Q: What surface does this 74-residue minibinder cover on its target, 2-amino-4-hydroxy-6-hydroxymethyldihydropteridine pyrophosphokinase from Bacteroidota?

Target: MIGMYHKVLISLGSNMGNRKENINQAIQSIQLRLGGILAQSPLYQSPSWGYEDNSYFNNILCLSSSMQPLELMEILLQIELIQGRKRKQTEGYLARTIDIDIVLIEGLVIDHPKLKVPHPRMHLRRFVLKPAVDIAPDWIHELKFQSLSELLIQCKDDSKIKQVG

Starting binder: DRRRRRLDRRAEKIIRALAKRNTLEQLEEKYQVYINLYNYFLRRYGDEDADPVIFYRSLLDYLFKAIERRRRRQ

Backbone model:
């Protein structure tokens, strides 16, 4: 099996500044550094405790990649840190403008101290499951033996999320 | 038993949906993914009766049948 490529689902989230633009910038960085973007989900807003400006925007990206999972993780971490550092050094707080997480790698189960795939909490998070279902409804969660559509239906997180893009 | 039947029915439902939405080439790609997972779980558990092994075996059986049906129509 030459050129073993895997589909990878990546979660993007932002709760600071221009949240939509922060996610778009991260997608551009991912395209530049990694390429292989197969799909992007709609953008969703999660509720916050009474402050919509502090709420998260989230979406899911699907990539095709032949990169080793830990190497992929490190590149995503670099993107996250560089983008966050540029934004936060002038405000005096260590905060991130973008969160980037590997959620799933199709056909792989990884249990490494630095990386767990499937992400151990993804099935508990409506803001991950809903956009993931939008672009990969039939993907089988490798450890739950259920499609992402099934996981969304039974998800106990009843947060009212709203499509915003 | 009931456990095996539940896992089998789940696998069938998943493949039925998959076959409706995917081309023959896409189904063949999924077959390789599920073989890798079957082998991973068989190695991890060492037991053909472990739930993940039963599930991926059923998934492969239904997927194979779906692929064969598609090939015969074409």
């Amino acid at each position: 099996m030459i050129g073993m490529y895997h589909k990878v689902l990546i979660s993007l989230g932002s709760n600071m500044g221009n949240r939509k633009e922060n996610i778009n910038q991260a997608i551009q960085s991912i395209q530049l550094r990694l390429g292989g973007i197969l799909a992007q989900s709609p953008l969703y807003q999660s509720p916050s405790w009474g402050y919509e400006d502090n709420s998260y925007f989230n979406n899911i990206l699907c990539l095709s990649s032949s990169m080793q999972p830990l190497e992929l993780m490190e590149i995503l971490l670099q993107i996250e840190l560089i983008q966050g550092r540029k934004r936060k050094q002038t405000e005096g707080y260590l905060a991130r403008t973008i969160d980037i997480d590997i959620v799933l790698i199709e056909g792989l189960v990884i249990d490494h101290p630095k990386l767990k795939v499937p992400h151990p909490r993804m099935h508990l998070r409506r803001f991950v499951l809903k956009p993931a279902v939008d672009i990969a409804p039939d993907w089988i969660h490798e450890l739950k033996f259920q499609s992402l559509s099934e996981l969304l239906i039974q998800c106990k997180d009843d947060s009212k999320i709203k499509q915003v893009g | 038993d009931r456990r095996r039947r539940r896992l089998d029915r789940r696998a069938e439902k998943i493949i039925r949906a998959l076959a409706k939405r995917n081309t023959l080439e896409q189904l063949e790609e999924k077959y390789q993914v599920y073989i890798n997972l079957y082998n991973y779980f068989l190695r991890r558990y060492g037991d053909e009766d472990a739930d993940p092994v039963i599930f991926y075996r059923s998934l492969l059986d239904y997927l194979f049948k779906a692929i064969e049906r598609r090939r015969r129509r074409q």

A: Mostly loops. The binder's three helices cover target residues E106 to V109 and D138 to Q146, where hydrophobic I140, L143 and F145 lie among acidic side chains. All structures and outcomes here are computed, and none is measured.

Q: What do binder edits L37Q and F55W do?

A: The design ranks far lower than the start, which stays the running best. L37 in helix 2 rests against the target's G107 and E142, and F55 in helix 3 against its I140 and F145. No reliable pose emerges after the edits. Added polarity or added bulk could be responsible.

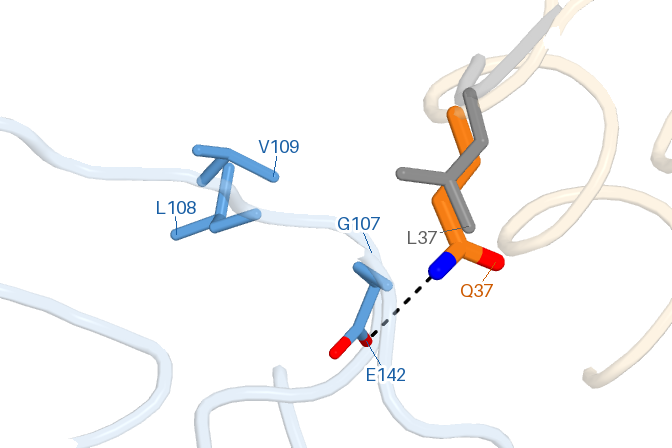
L37Q near target G107, L108, V109 and E142, with the old side chain gray, the new one orange and target residues blue. Dashes in these pictures mark polar contacts in a single prediction; a bond that most other predictions lack is treated as absent in the text.

Q: And R2E with R16A, in helix 1?

A: They are predicted to be harmless, but bring no gain and are not kept. Neither position holds a lasting target contact before or after.

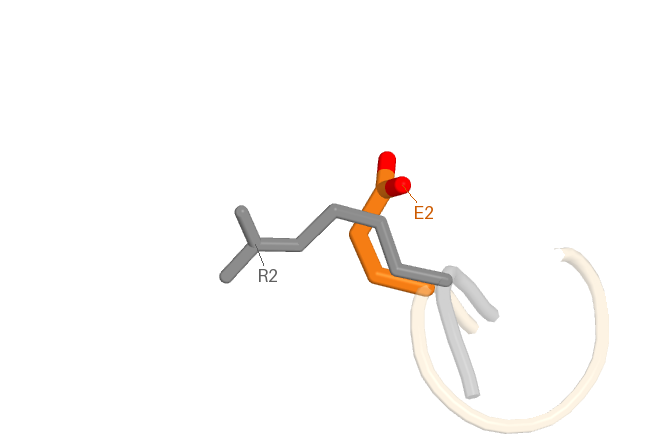
R2E, with no target residue close enough to draw.

Q: What about R10K and I14V?

A: The rank is about the same, so the start stands. V14 still meets the target's I140. K10 only grazes the target's Q146, where R10 rested, while binder K13 gains a salt bridge to target E150, perhaps compensating.

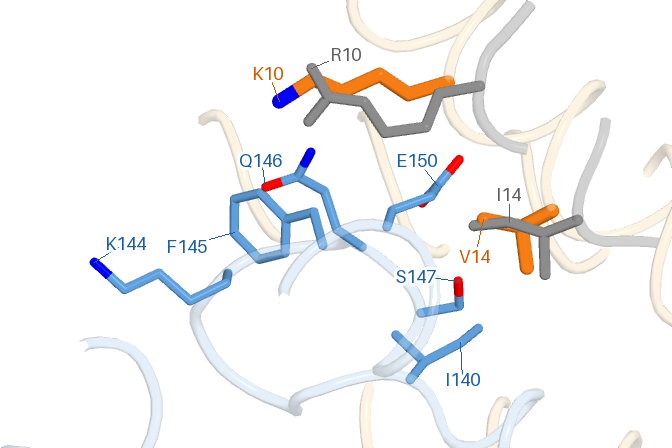
I14V and R10K beside target I140, F145, Q146 and E150.

Q: How do R10H and N22H fare?

A: This design ranks higher and becomes the running best. H10 keeps the contact with target Q146 and adds a hydrogen bond to E150. In the loop after helix 1, H22 reaches target D138, which N22 did not steadily touch. Histidine can donate hydrogen bonds to acids, so either edit may help, although binder Y56 loses its bond to the target's E142 backbone.

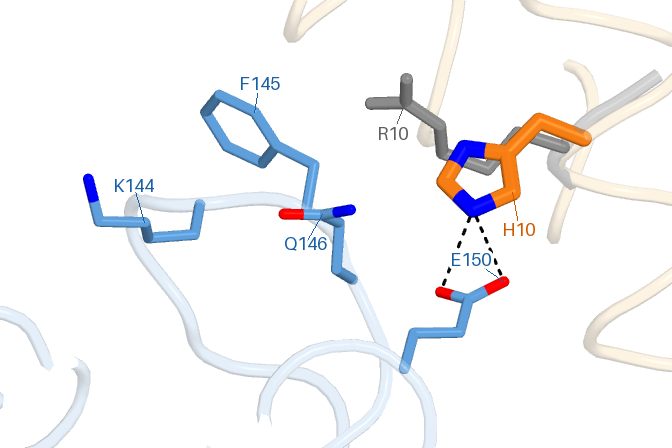
R10H beside target K144, F145, Q146 and E150.

Q: What happens with F55I and L59K, in helix 3?

A: The binder is predicted to bind much worse. Its pose changes: I55 loses the target's I140 and F145, and K59 trades leucine's contact with I140 for a salt bridge to target E142. A charge pair seems a poor substitute for that hydrophobic cover.

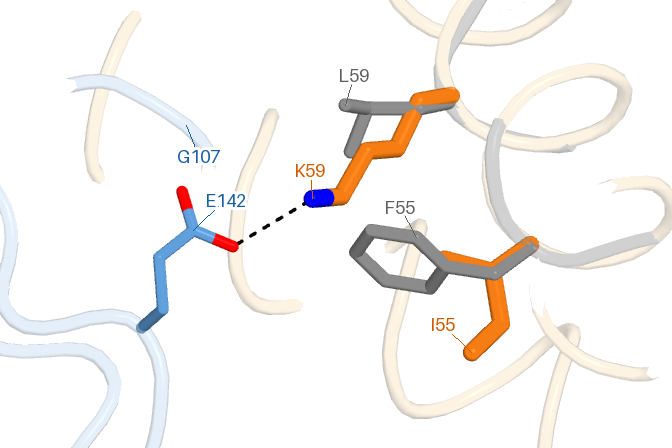
L59K and F55I near target G107 and E142, with the old binder laid onto the new pose.

Q: And H10R with Y40A?

A: They rank lower than the running best. Arginine touches the target's F145 and Q146 but lacks histidine's bond to E150, and alanine gives up tyrosine's contact with target V109. Either loss could matter.

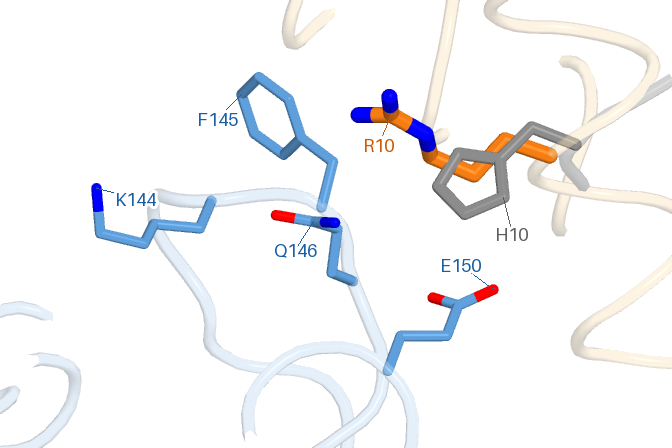
H10R beside target F145, Q146 and E150.

Q: What do H22R and F55Y do?

A: The pair is predicted to be very harmful. R22 turns the contact with target D138 into a salt bridge, but Y55 keeps only the target's F145, and both it and binder L59 lose I140. The added hydroxyl may fit this nonpolar patch poorly.

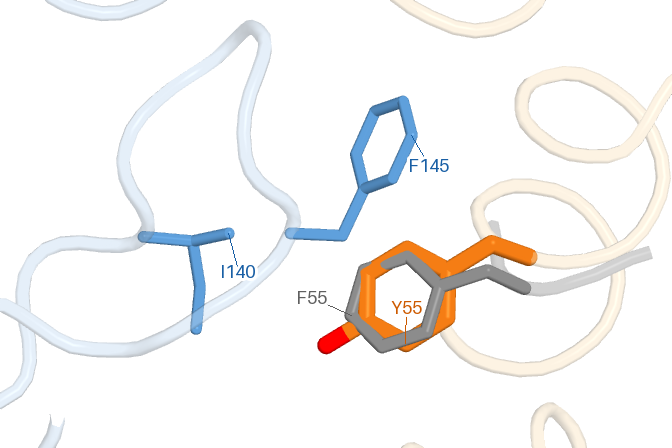
F55Y beside target I140 and F145.

Q: How about H10V and K13Y?

A: The design is predicted to bind worse. Y13 lies against target E150, which K13 only brushed, but V10 loses the target's Q146 and E150 and merely skims F145. Valine cannot supply histidine's hydrogen bond, which may contribute.

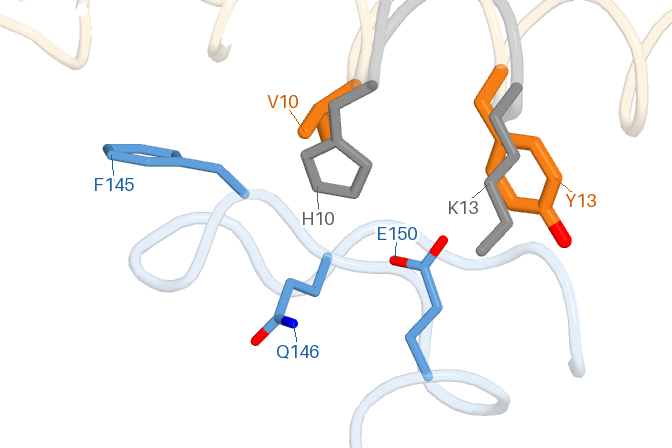
H10V and K13Y near target F145, Q146 and E150.

Q: And V33G with R44Y, in helix 2?

A: It ranks far lower. Glycine gives up valine's contact with target E106 and may loosen the helix. Y44 loses arginine's faint touch on target L143, and binder L59 slips off target I140.

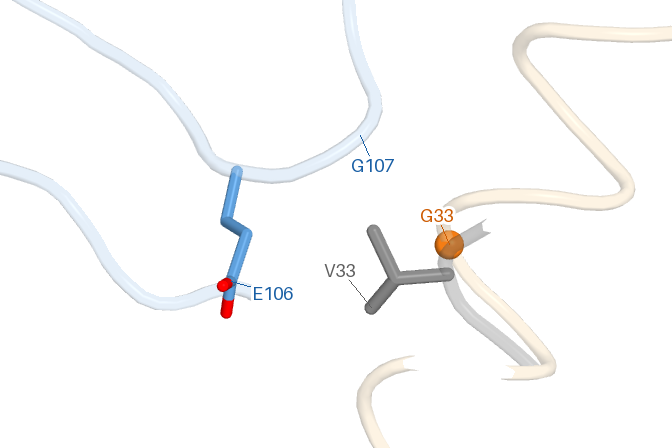
V33G beside target E106 and G107.

Q: What comes of I14M and H22Y?

A: Together they are predicted to be harmful. M14 extends from the target's I140 to Q146 and S147, but Y22 has only a glancing contact with target D138, and binder H10 sits less closely against target E150. These losses may outweigh the added reach.

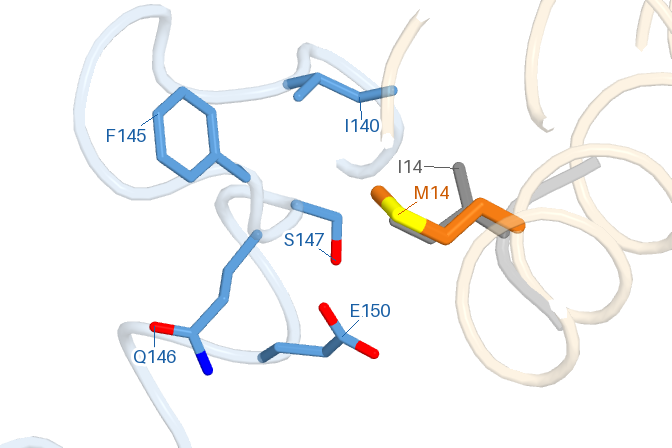
I14M beside target I140, Q146, S147 and E150.

Q: And F55Y with L59A?

A: This design is predicted to bind far worse. Y55 again keeps only target F145, and A59 seems too short to reach target I140. Binder H10 also leaves the target's Q146 and E150 for the F145 backbone. Both F55Y designs uncover I140, though neither isolates that edit.

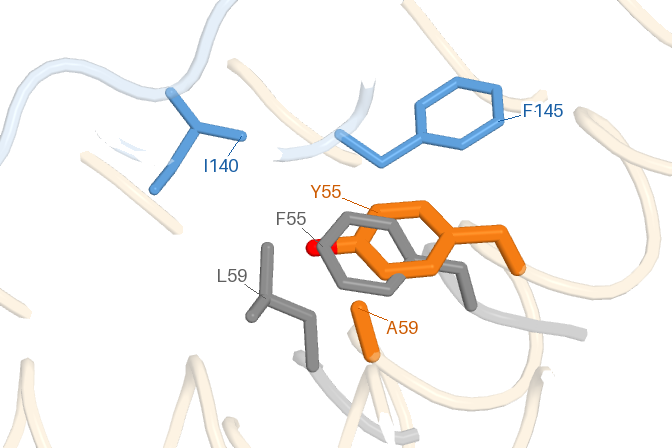
F55Y and L59A beside target I140 and F145.

Q: What about A17V and Y56W?

A: They rank higher, and both carry into the new running best. V17, in helix 1, hardly touches target D138, just like alanine. W56, in helix 3, lies against the target's I140 and E142, whereas tyrosine lay against F145. The larger ring plausibly covers more of I140, though the edits are not separated.

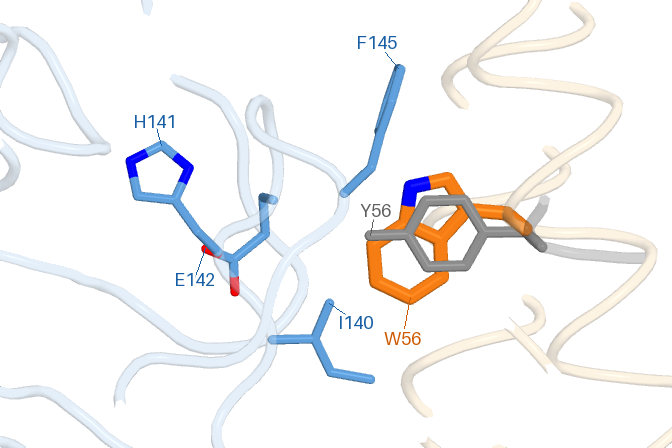
Y56W beside target I140, H141, E142 and F145.

Q: How do R21W and L37H fare?

A: The design ranks much lower, with no dependable pose. Tryptophan cannot make R21's salt bridge from helix 1 to target D138, and histidine puts a polar ring where leucine met the target's G107 and E142. Either could be the cause.

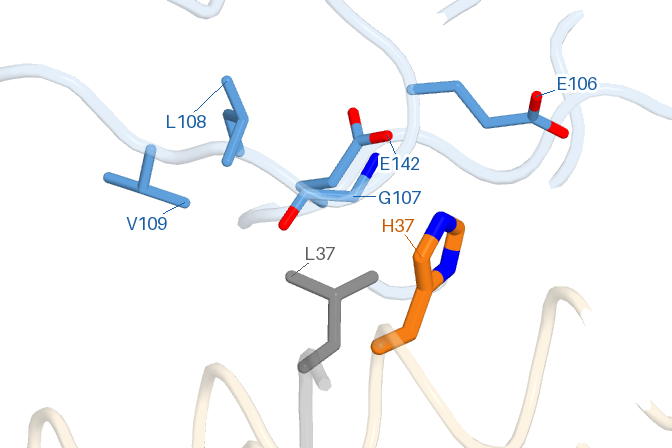
L37H near target G107, L108, V109 and E142.

Q: And V33M with Y40W?

A: These are predicted to be harmless, and the running best is unchanged. M33 keeps target E106 and adds target M4, while W40 meets target V109 as tyrosine did. Both sites appear to have room for these larger side chains.

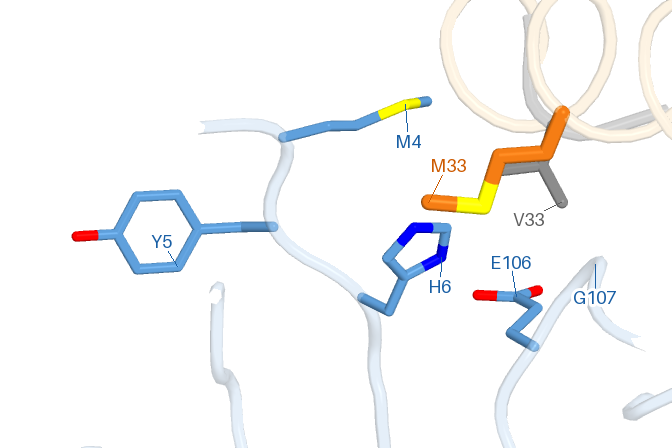
V33M beside target M4, H6, E106 and G107.

Q: What do L18R and L37T do?

A: The binder is predicted to bind much worse. R18 stays against target D138 and bonds to its backbone, while T37 keeps target E142 and bonds to the G107 backbone. Binder H10 loses its bond to target E150. The new hydrogen bonds may not repay the loss of two hydrophobic leucines.

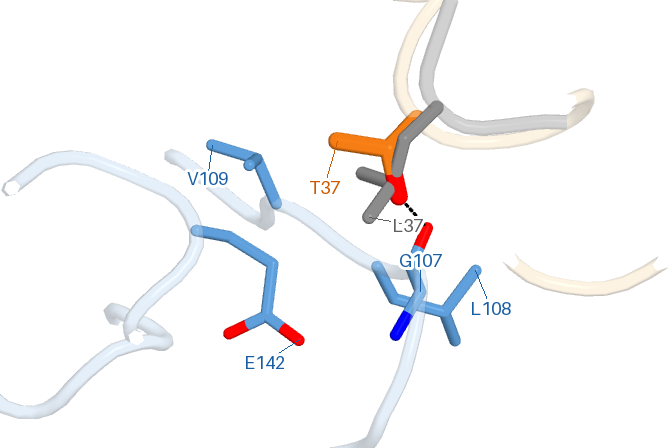
L37T beside target G107, L108, V109 and E142.

Q: And R21Q with V33L?

A: They rank far lower, and the pose becomes uncertain. Neutral glutamine cannot form the salt bridge to target D138, and leucine changes the shape facing target E106. With methionine tolerated at 33, the lost charge is the likelier cause, though that is unproven.

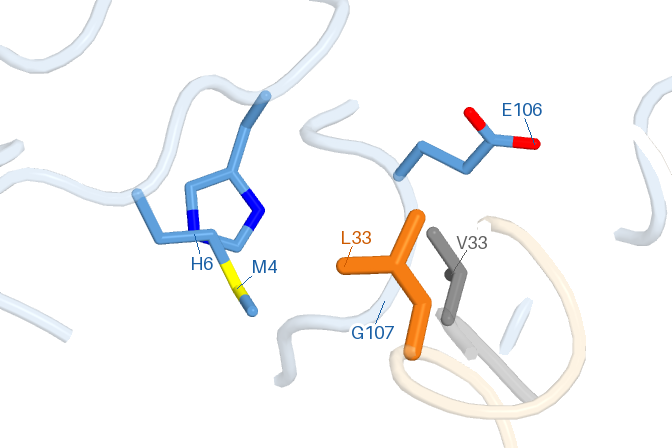
V33L near target M4, H6, E106 and G107.

Q: What happens with I14M and E29Y?

A: The pair is predicted to be helpful and becomes the running best. M14 spreads from the target's I140 to F145, Q146 and S147. In helix 2, E29 had no stable contact, whereas Y29 lies against the target's K7 and E106, hydrogen bonding to the K7 backbone and to E106. Since I14M also appears in a lower-ranking design, Y29 may be the main contributor, but neither is tested alone.

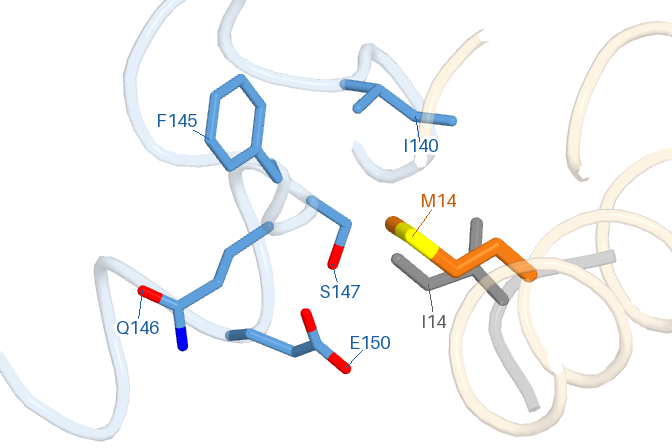
I14M beside target I140, F145, Q146 and S147.

Q: Which design is best overall?

A: That one, carrying R10H, I14M, A17V, N22H, E29Y and Y56W. It ranks far higher than the start, and its interface is confidently predicted.

Final binder: DRRRRRLDRHAEKMIRVLAKRHTLEQLEYKYQVYINLYNYFLRRYGDEDADPVIFWRSLLDYLFKAIERRRRRQ

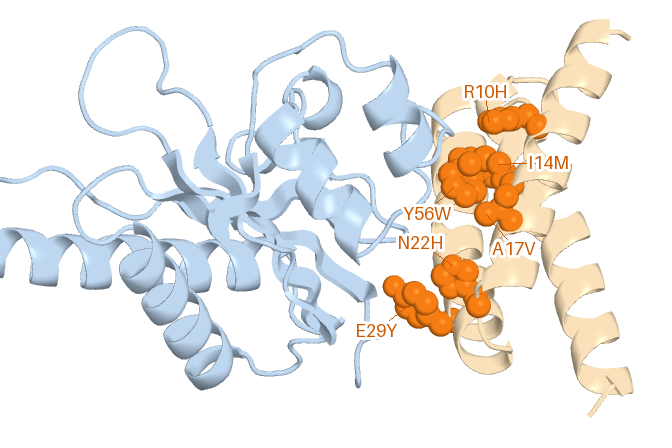
The final complex, with the target pale blue, the binder pale orange and side chains that differ from the start as orange spheres.

Q: What does this target want from a binder?

A: The predictions favor hydrophobic cover over the target's I140 and F145, supplied by binder M14, F55, W56 and L59. Along the target's E106 to V109 loop, they favor valine or methionine at binder position 33, leucine at 37 and an aromatic ring at 40.

Around that core, they favor partners for the target's acids: binder R21 and H22 for D138, and Y29 for E106 and nearby K7. Histidine is favored at binder position 10, although it ends up bonded to the target's F145 backbone, with binder K13 pairing with target E150.

They disfavor polar replacements for binder L18, L37, F55 and L59, truncating 33 or 40, and removing the charge at 21. Because the edits come in pairs, each single-position preference remains an inference.